# Recognition of a bacterial acyl carrier protein by a nanobody

The target was a bacterial acyl carrier protein: MMSLEQVFANALGIELATVNDALAYNSIPQWDSVAHMGLIAQLEDAYGMLLDTDDIIDMSSVGKAREILAKYDVVL

The starting nanobody, numbered sequentially along its chain, was: QVQLVESGGGLVQAGGSLRLSCAASESISSFVAIGWFRQAPGPEREFVATIDGLIDRTYYRNSVKGRFTISRDNAKNTVYLQMNNMKPEDTAVYYCAAGHDVLRMFRGEADYWGQGTQVTVSS

A model of the two together, with the target as the first chain:
Amino acid sequence: MMSLEQVFANALGIELATVNDALAYNSIPQWDSVAHMGLIAQLEDAYGMLLDTDDIIDMSSVGKAREILAKYDVVL
Amino acid sequence: QVQLVESGGGLVQAGGSLRLSCAASESISSFVAIGWFRQAPGPEREFVATIDGLIDRTYYRNSVKGRFTISRDNAKNTVYLQMNNMKPEDTAVYYCAAGHDVLRMFRGEADYWGQGTQVTVSS
């Protein structure tokens, strides 16, 4: 499946090389609150699962996304 | 100025159903996020359901998933909350709310709020 980094790059419209675990919500203008919800939808579509609202709120970085997705048995 | 007016609140027995309506003074398609909050006696207002108009998806508080359905009718500038299998813990003042992003609404922030409509579920 598509790598987590590629999903982020596609959803936020940024270069793959700029995506790492430290990349955070609101740390770049492309990852704002509106873009966040589009990102969530793309993650759900890419990995075939639905995130709980609490997990959507808590997904504050790429690294955190990796931890959250592990809860749903998504193998990255 | 945007006005949101709720209606359809009232008294219902546990297990019953109610449908709330929220009429907007402007086209609801101009909002990115529109949805419902509720406040029981106490300080905390809680998210119930929202529609994200950019990606056309709906989101629900976990405790209402499968029981409540949010929908909209753009031609009537109206958003609905169908509440089925209601429980005493659903008792609250329900508020229609609108804003420009759903994530902020999950955190209790919205640009526009209705006056609220009381919903009471008797056991």

All structures and binding effects described here, however plausible, were computed rather than measured.

## Step 1: Y59P

Tyr59, in the binder's CDR2 loop, lay against target Met37 and Ile56. With proline there, predicted binding was much weaker. No reliable complex emerged, probably because proline removed the ring covering these nonpolar residues and constrained the backbone. The starting sequence remained the working design.

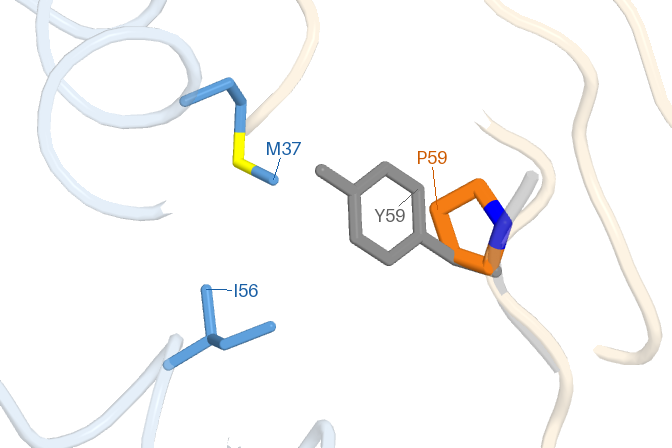
Y59P is overlaid on the earlier pose, with the old side chain gray, the new one orange, and target Met37 and Ile56 blue. These views use one predicted model apiece and draw its polar contacts as dashes; some don't hold up in repeat predictions, and the text doesn't count them.

## Step 2: D101I and F106Y

In the binder's CDR3, Asp101 had hydrogen-bonded to target Ser33, while Phe106 had touched target Met37, Thr53, Ile56 and Ile57. Mutating both weakened predicted binding sharply. The variant could not be placed with confidence. Isoleucine's inability to keep the hydrogen bond, or tyrosine's hydroxyl in largely nonpolar surroundings, could have been responsible.

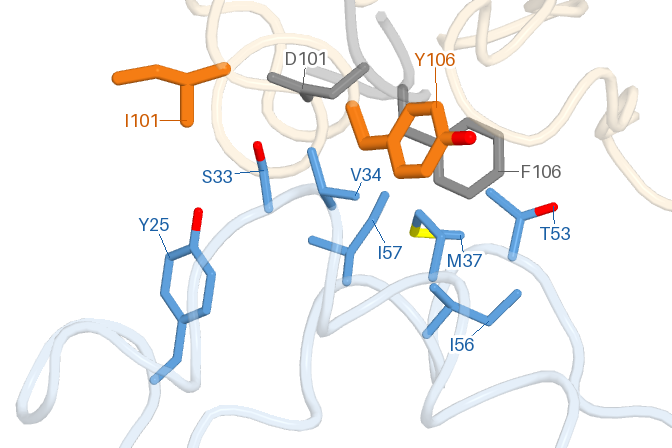
D101I and F106Y are shown with target residues including Ser33, Met37, Thr53 and Ile57.

## Step 3: F106S

Binder Phe106 alone was mutated, exchanging its ring on the target's Met37, Thr53, Ile56 and Ile57 for serine. Predicted binding became far weaker. No dependable pose was found, suggesting that a small polar side chain could not cover this hydrophobic patch.

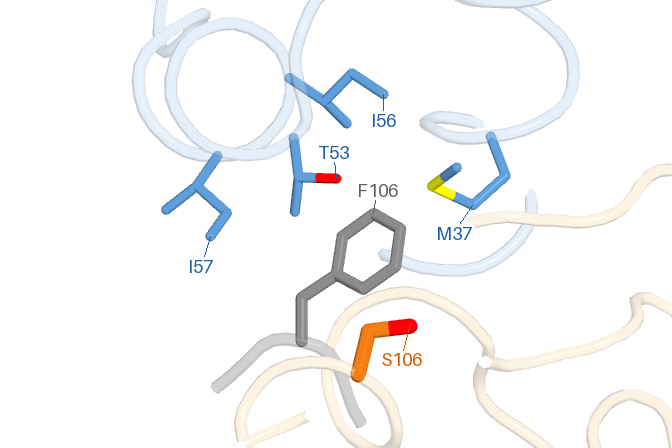
F106S is overlaid on the earlier pose beside target Met37, Thr53, Ile56 and Ile57.

## Step 4: R57A and R104T

Binder Arg57 had rested on target Ala41 and formed salt bridges with Glu44 and Asp45, whereas binder Arg104 had no stable partner. The pair of mutations gave weaker predicted binding. Ala57 made no lasting contact, and Thr104 only grazed target Ser33. Lost charge pairing was the likeliest cause, although neither mutation was tested alone.

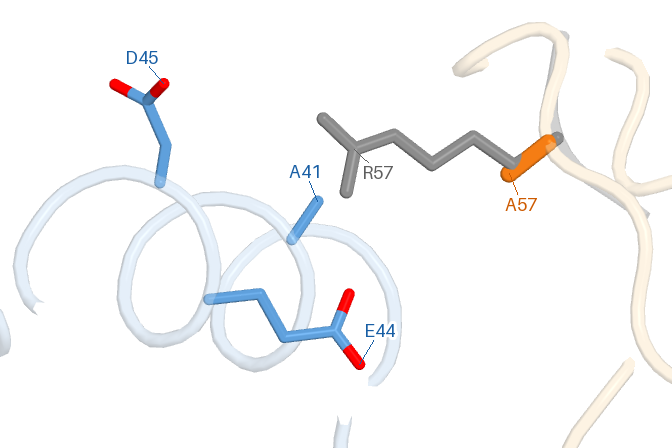
R57A is shown with target Ala41, Glu44 and Asp45.

## Step 5: Y59L and L103V

Two binder side chains were shortened: Tyr59, on target Met37 and Ile56, and Leu103, among target Tyr25, Ser33, His36, Met37 and Ile57. Binding was predicted to be much weaker, and the pose was uncertain. Both replacements were nonpolar, so reach and shape probably mattered as well as hydrophobicity.

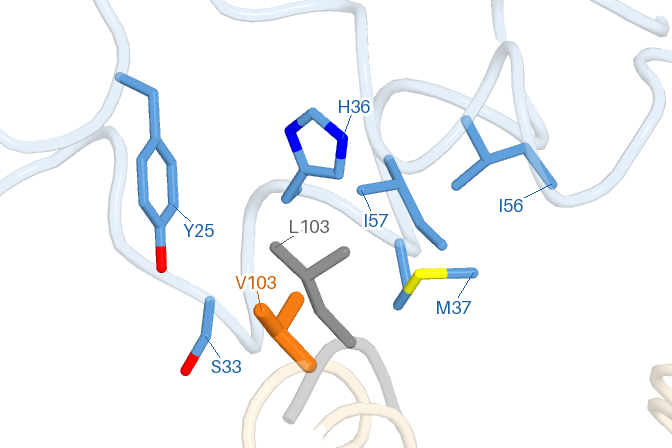
L103V is overlaid on the earlier pose near target Tyr25, Ser33, His36 and Met37.

## Step 6: G53L

Leucine replaced binder Gly53, a CDR2 residue with no persistent target contact. Predicted binding was stronger, and the variant became the working design. Leu53 found no steady partner either, but binder Leu54 now met target Val34 and binder Ile55 met target Met37, while binder Leu103 left target Ile57. Replacing the flexible glycine may have settled the loop with its nonpolar neighbors facing the target helix.

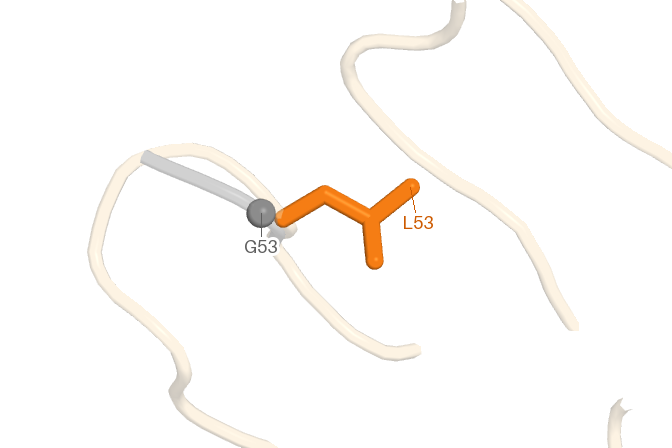
G53L is shown with no target residue close enough to be drawn.

## Step 7: I55W and L103M

Binder Ile55 had touched target Met37, and binder Leu103 had touched target Tyr25, Ser33, His36 and Met37. After both were mutated, predicted binding was essentially unchanged, and the working design was kept.

Trp55 lay on target Gly38 and Ala41, and binder Arg57 gained a hydrogen bond to the latter's backbone. However, Met103 missed target Tyr25, and binder Leu54 left target Val34. Gains and losses may have canceled.

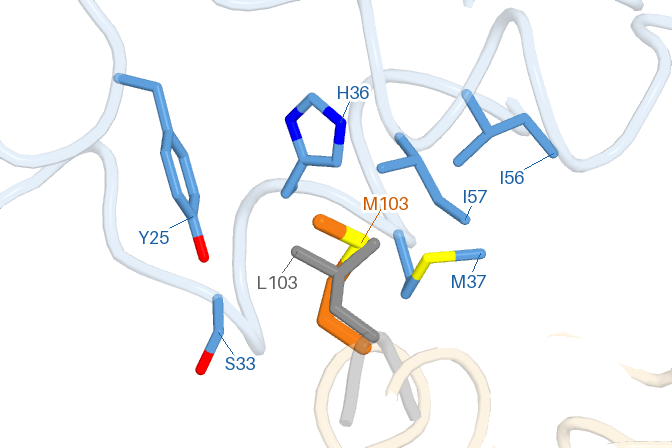
L103M is shown with target residues including Tyr25, Ser33, His36 and Met37.

## Step 8: R57Y and V102F

Aromatic residues replaced binder Arg57, the partner of target Ala41, Glu44 and Asp45, and binder Val102, which sat on target Met37. The result was far weaker predicted binding. No convincing arrangement was found. Tyrosine could not supply the salt bridges, and phenylalanine may have been too bulky for valine's place.

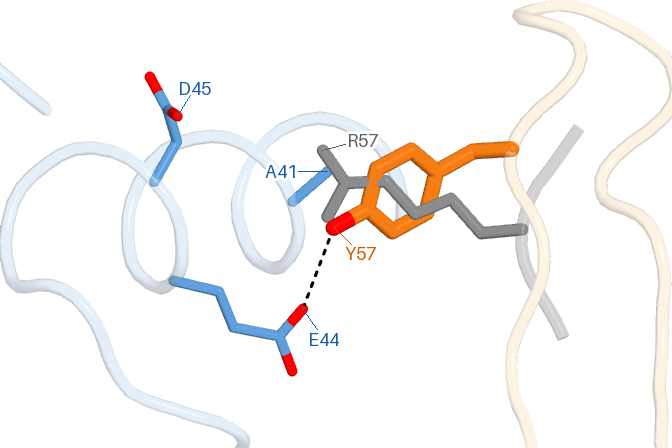
R57Y is shown beside target Ala41, Glu44 and Asp45.

## Step 9: D101N

Binder Asp101, hydrogen-bonded to target Ser33, was changed to its neutral amide. This weakened predicted binding. Asn101 kept the bond and also pressed against Ser33, but binder Leu54, Ile55 and Arg57 lost their packing on target Val34, Met37 and Ala41, respectively. The carboxylate may therefore have helped to position the binder beyond its immediate contact.

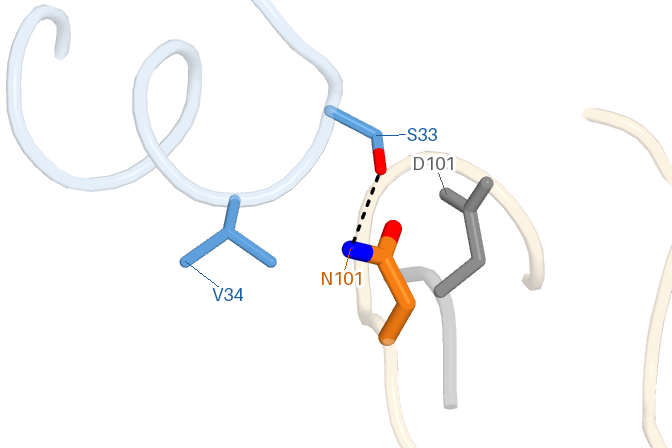
D101N is shown with target Ser33 and Val34.

## Step 10: Y59R and F106P

These mutations removed two binder rings that shared target Met37 and Ile56, with Phe106 also reaching target Thr53 and Ile57. Predicted binding was much weaker, with no trustworthy pose. A charge beside nonpolar residues, a proline in CDR3, or both could have disrupted the fit.

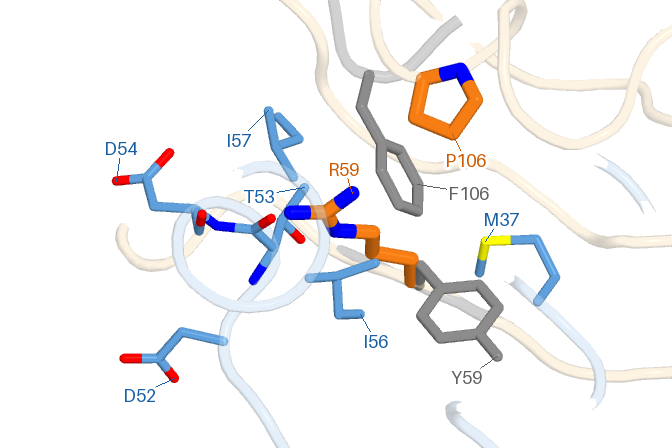
Y59R and F106P are overlaid on the earlier pose near target Met37, Thr53, Ile56 and Ile57.

## Step 11: L54M and F106Y

Binder Leu54 had leaned on target Val34, and binder Phe106 on target Met37, Thr53, Ile56 and Ile57. Their replacement left predicted binding far weaker and the complex poorly defined. F106Y had now accompanied two large losses, which cast suspicion on its hydroxyl without isolating it.

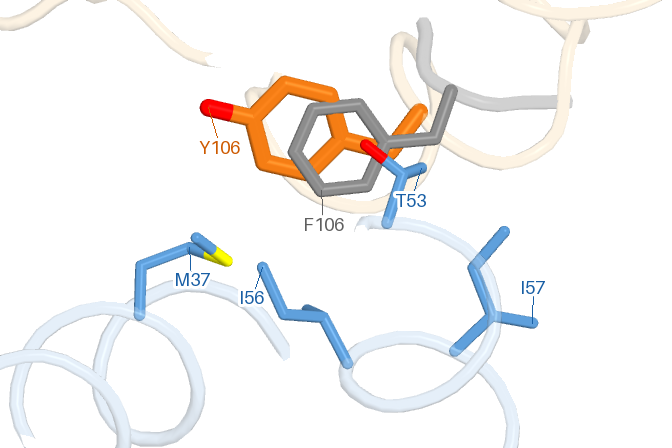
F106Y is shown with target Met37, Thr53, Ile56 and Ile57.

## Step 12: D52N and L54T

In the binder's CDR2, Asp52 had just brushed target Met37, and Leu54 had covered target Val34. Much weaker predicted binding followed the double mutation. Asn52 still brushed Met37, but Thr54 made no stable contact, and binder Arg57 lost target Ala41 and Asp45. Threonine was probably a poorer partner for valine, and either mutation could have shifted the loop.

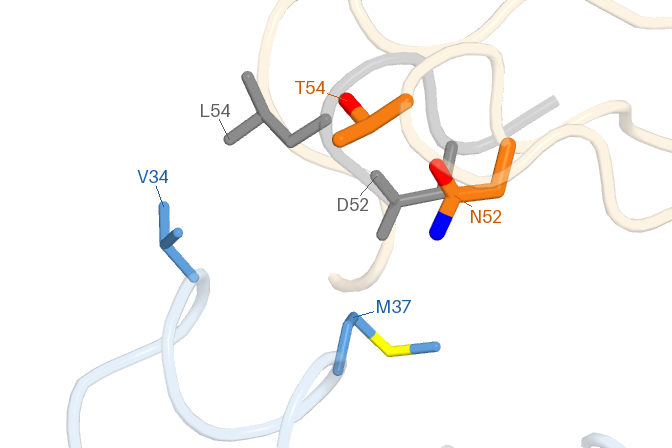
D52N and L54T are shown with target Val34 and Met37.

## Step 13: F106L and A110P

Leucine replaced binder Phe106, which lay on target Met37, Thr53, Ile56 and Ile57, and proline replaced binder Ala110, which had no steady contact. Predicted binding was stronger, and both mutations joined G53L in the working design.

Leu106 touched only target Thr53 and Ile57, Pro110 had no stable partner, and binder framework residue Phe47 reached target Thr53. Binder Leu54, Ile55 and Arg57 lost their packing on the target. These contacts did not readily explain the gain. Leucine may have fitted more comfortably, or proline may have stiffened CDR3.

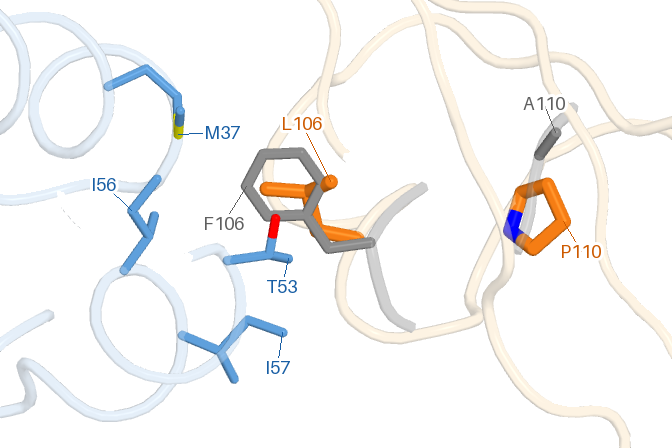
F106L and A110P are shown with target Met37, Thr53, Ile56 and Ile57.

## Step 14: Y59L and L106P

Binder Tyr59 had spanned target Met37 and Ile56, and binder Leu106 had spanned target Thr53 and Ile57. With both mutated, predicted binding was weaker. Pro106 kept the same partners, but Leu59 moved to target Thr53.

Binder Asp52, Leu54 and Ile55 gained packing, whereas binder Phe47 lost target Thr53, binder Asp101 its hydrogen bond, and binder Leu103 target Met37. The binder seemed to have shifted to a less favorable seat.

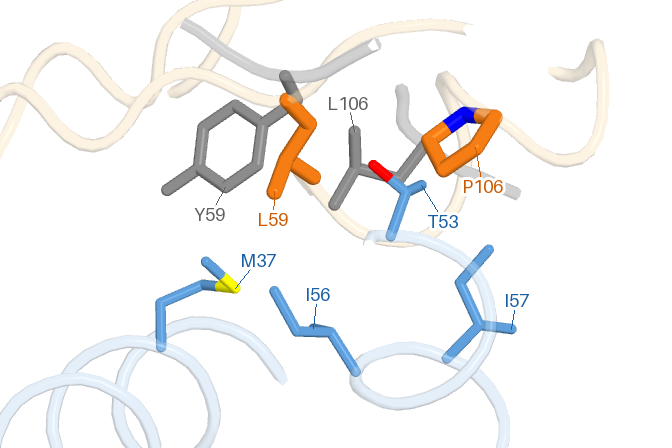
Y59L and L106P are shown with target Met37, Thr53, Ile56 and Ile57.

## Step 15: Y59E and L106I

Glutamate replaced binder Tyr59 on target Met37 and Ile56, and isoleucine replaced binder Leu106 on target Thr53 and Ile57. Predicted binding weakened greatly. Ile106 retained its partners, while Glu59 turned to hydrogen-bond with target Thr53.

Binder Leu54 and Ile55 regained contact, but binder Phe47 lost its packing, and binder Tyr60 and Asp101 lost their hydrogen bonds to target Thr53 and Ser33. A carboxylate was probably ill suited to the surface tyrosine had covered, though isoleucine may have contributed.

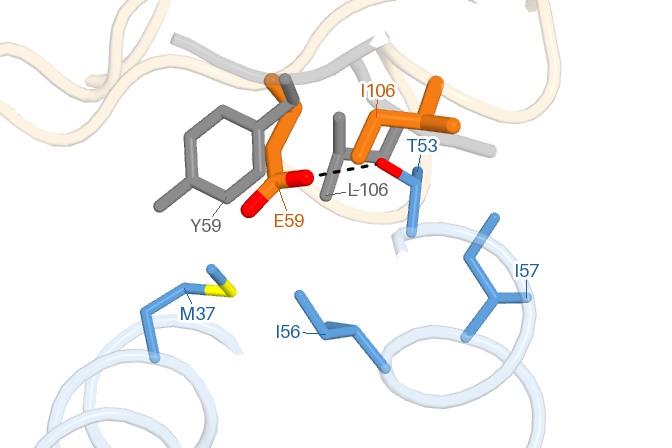
Y59E and L106I are shown with target Met37, Thr53, Ile56 and Ile57.

## Step 16: L103I

Binder Leu103, nestled among target Tyr25, Ser33, His36 and Met37, was exchanged for its isomer. Predicted binding was far weaker. Ile103 kept every partner except Tyr25. Since size and hydrophobicity scarcely changed, branching nearer the backbone had probably spoiled the fit.

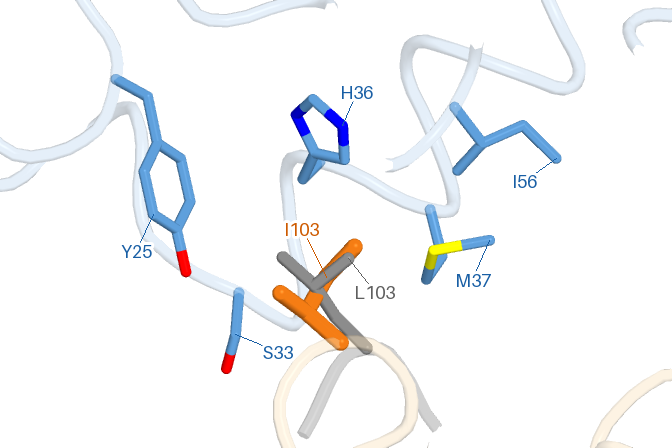
L103I is shown with target Tyr25, Ser33, His36, Met37 and Ile56.

## Step 17: Y59F and D101N

Binder Tyr59, on target Met37 and Ile56, became phenylalanine, and binder Asp101, bonded to target Ser33, became asparagine. Together they made predicted binding much weaker. Phe59 touched target Met37 and Thr53, and Asn101 met Ser33 without a hydrogen bond.

Binder Leu54 and Ile55 regained contact, but binder Phe47 and Tyr60 lost target Thr53, and binder Leu103 lost target Met37. D101N alone had cost less in an earlier design, hinting that the tyrosine hydroxyl also mattered.

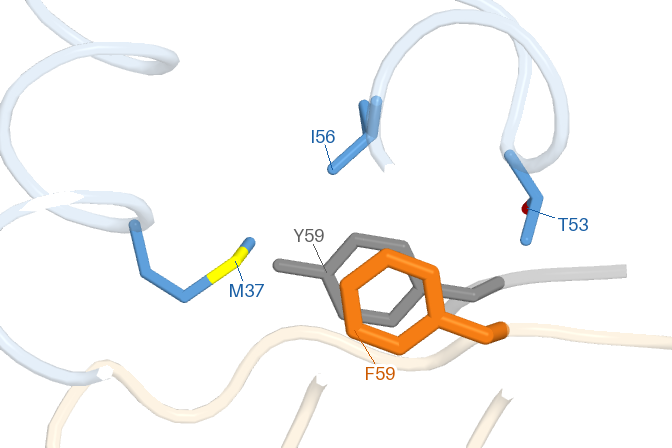
Y59F is shown with target Met37, Thr53 and Ile56.

## Step 18: R57P

Proline replaced binder Arg57, which still formed a salt bridge with target Glu44. The prediction was for much weaker binding. Pro57 had no lasting contact, although binder Leu106 gained target Met37. Loss of the charge pair, perhaps compounded by backbone strain, was the likely reason.

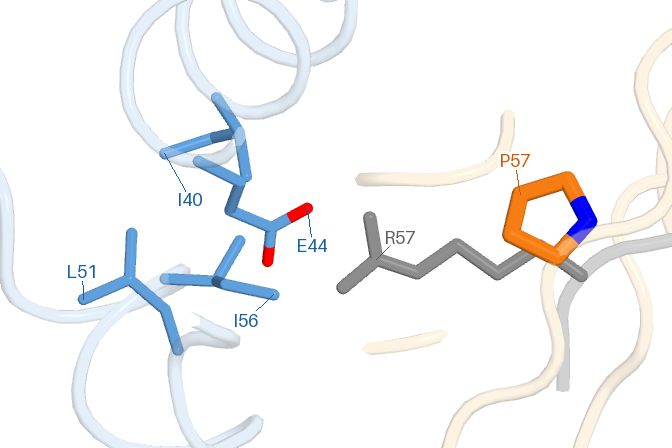
R57P is shown with target Ile40, Glu44, Leu51 and Ile56.

## The resulting design

The best design came from step 13 and carried G53L, F106L and A110P. Its interface was modeled with confidence, and its predicted binding was much stronger than at the start.

Its sequence was: QVQLVESGGGLVQAGGSLRLSCAASESISSFVAIGWFRQAPGPEREFVATIDLLIDRTYYRNSVKGRFTISRDNAKNTVYLQMNNMKPEDTAVYYCAAGHDVLRMLRGEPDYWGQGTQVTVSS

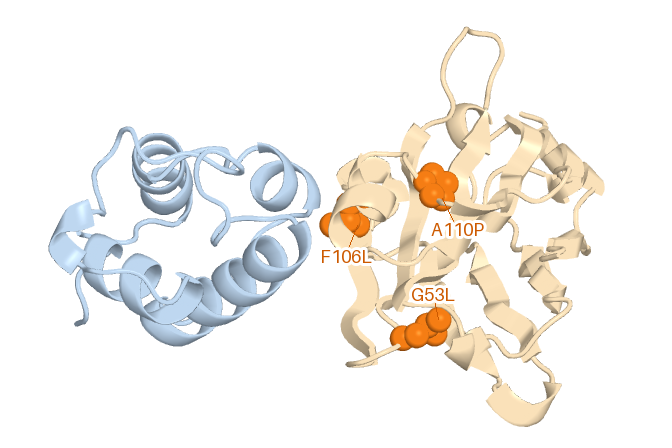
The whole final complex is shown with the target pale blue, the binder pale orange, and the mutated side chains as orange spheres.

## What the target asked of a binder

The predictions favored closely fitted nonpolar side chains on the target's helices. Binder Leu103 met target Tyr25, Ser33, His36 and Met37, binder Val102 met target Met37, and binder Tyr59 bridged target Met37 and Ile56. Binder position 106 suited leucine or phenylalanine against target Thr53 and Ile57. Leu53 in the binder appeared to help indirectly, while the contribution of Pro110 was never separated from that of Leu106.

Polar contacts complemented this core. The favored design kept a positive Arg57 opposite target Glu44 and an acidic Asp101 at target Ser33. In its framework, Lys65 paired with target Asp52, and Phe47 and the Tyr60 backbone held target Thr53.

The predictions argued against proline at binder positions 57 and 59, hydroxyl-bearing residues at 106, beta-branched residues at 103, and neutralizing Asp101. Every variant lacking Tyr59 also fared worse, although most carried a second mutation.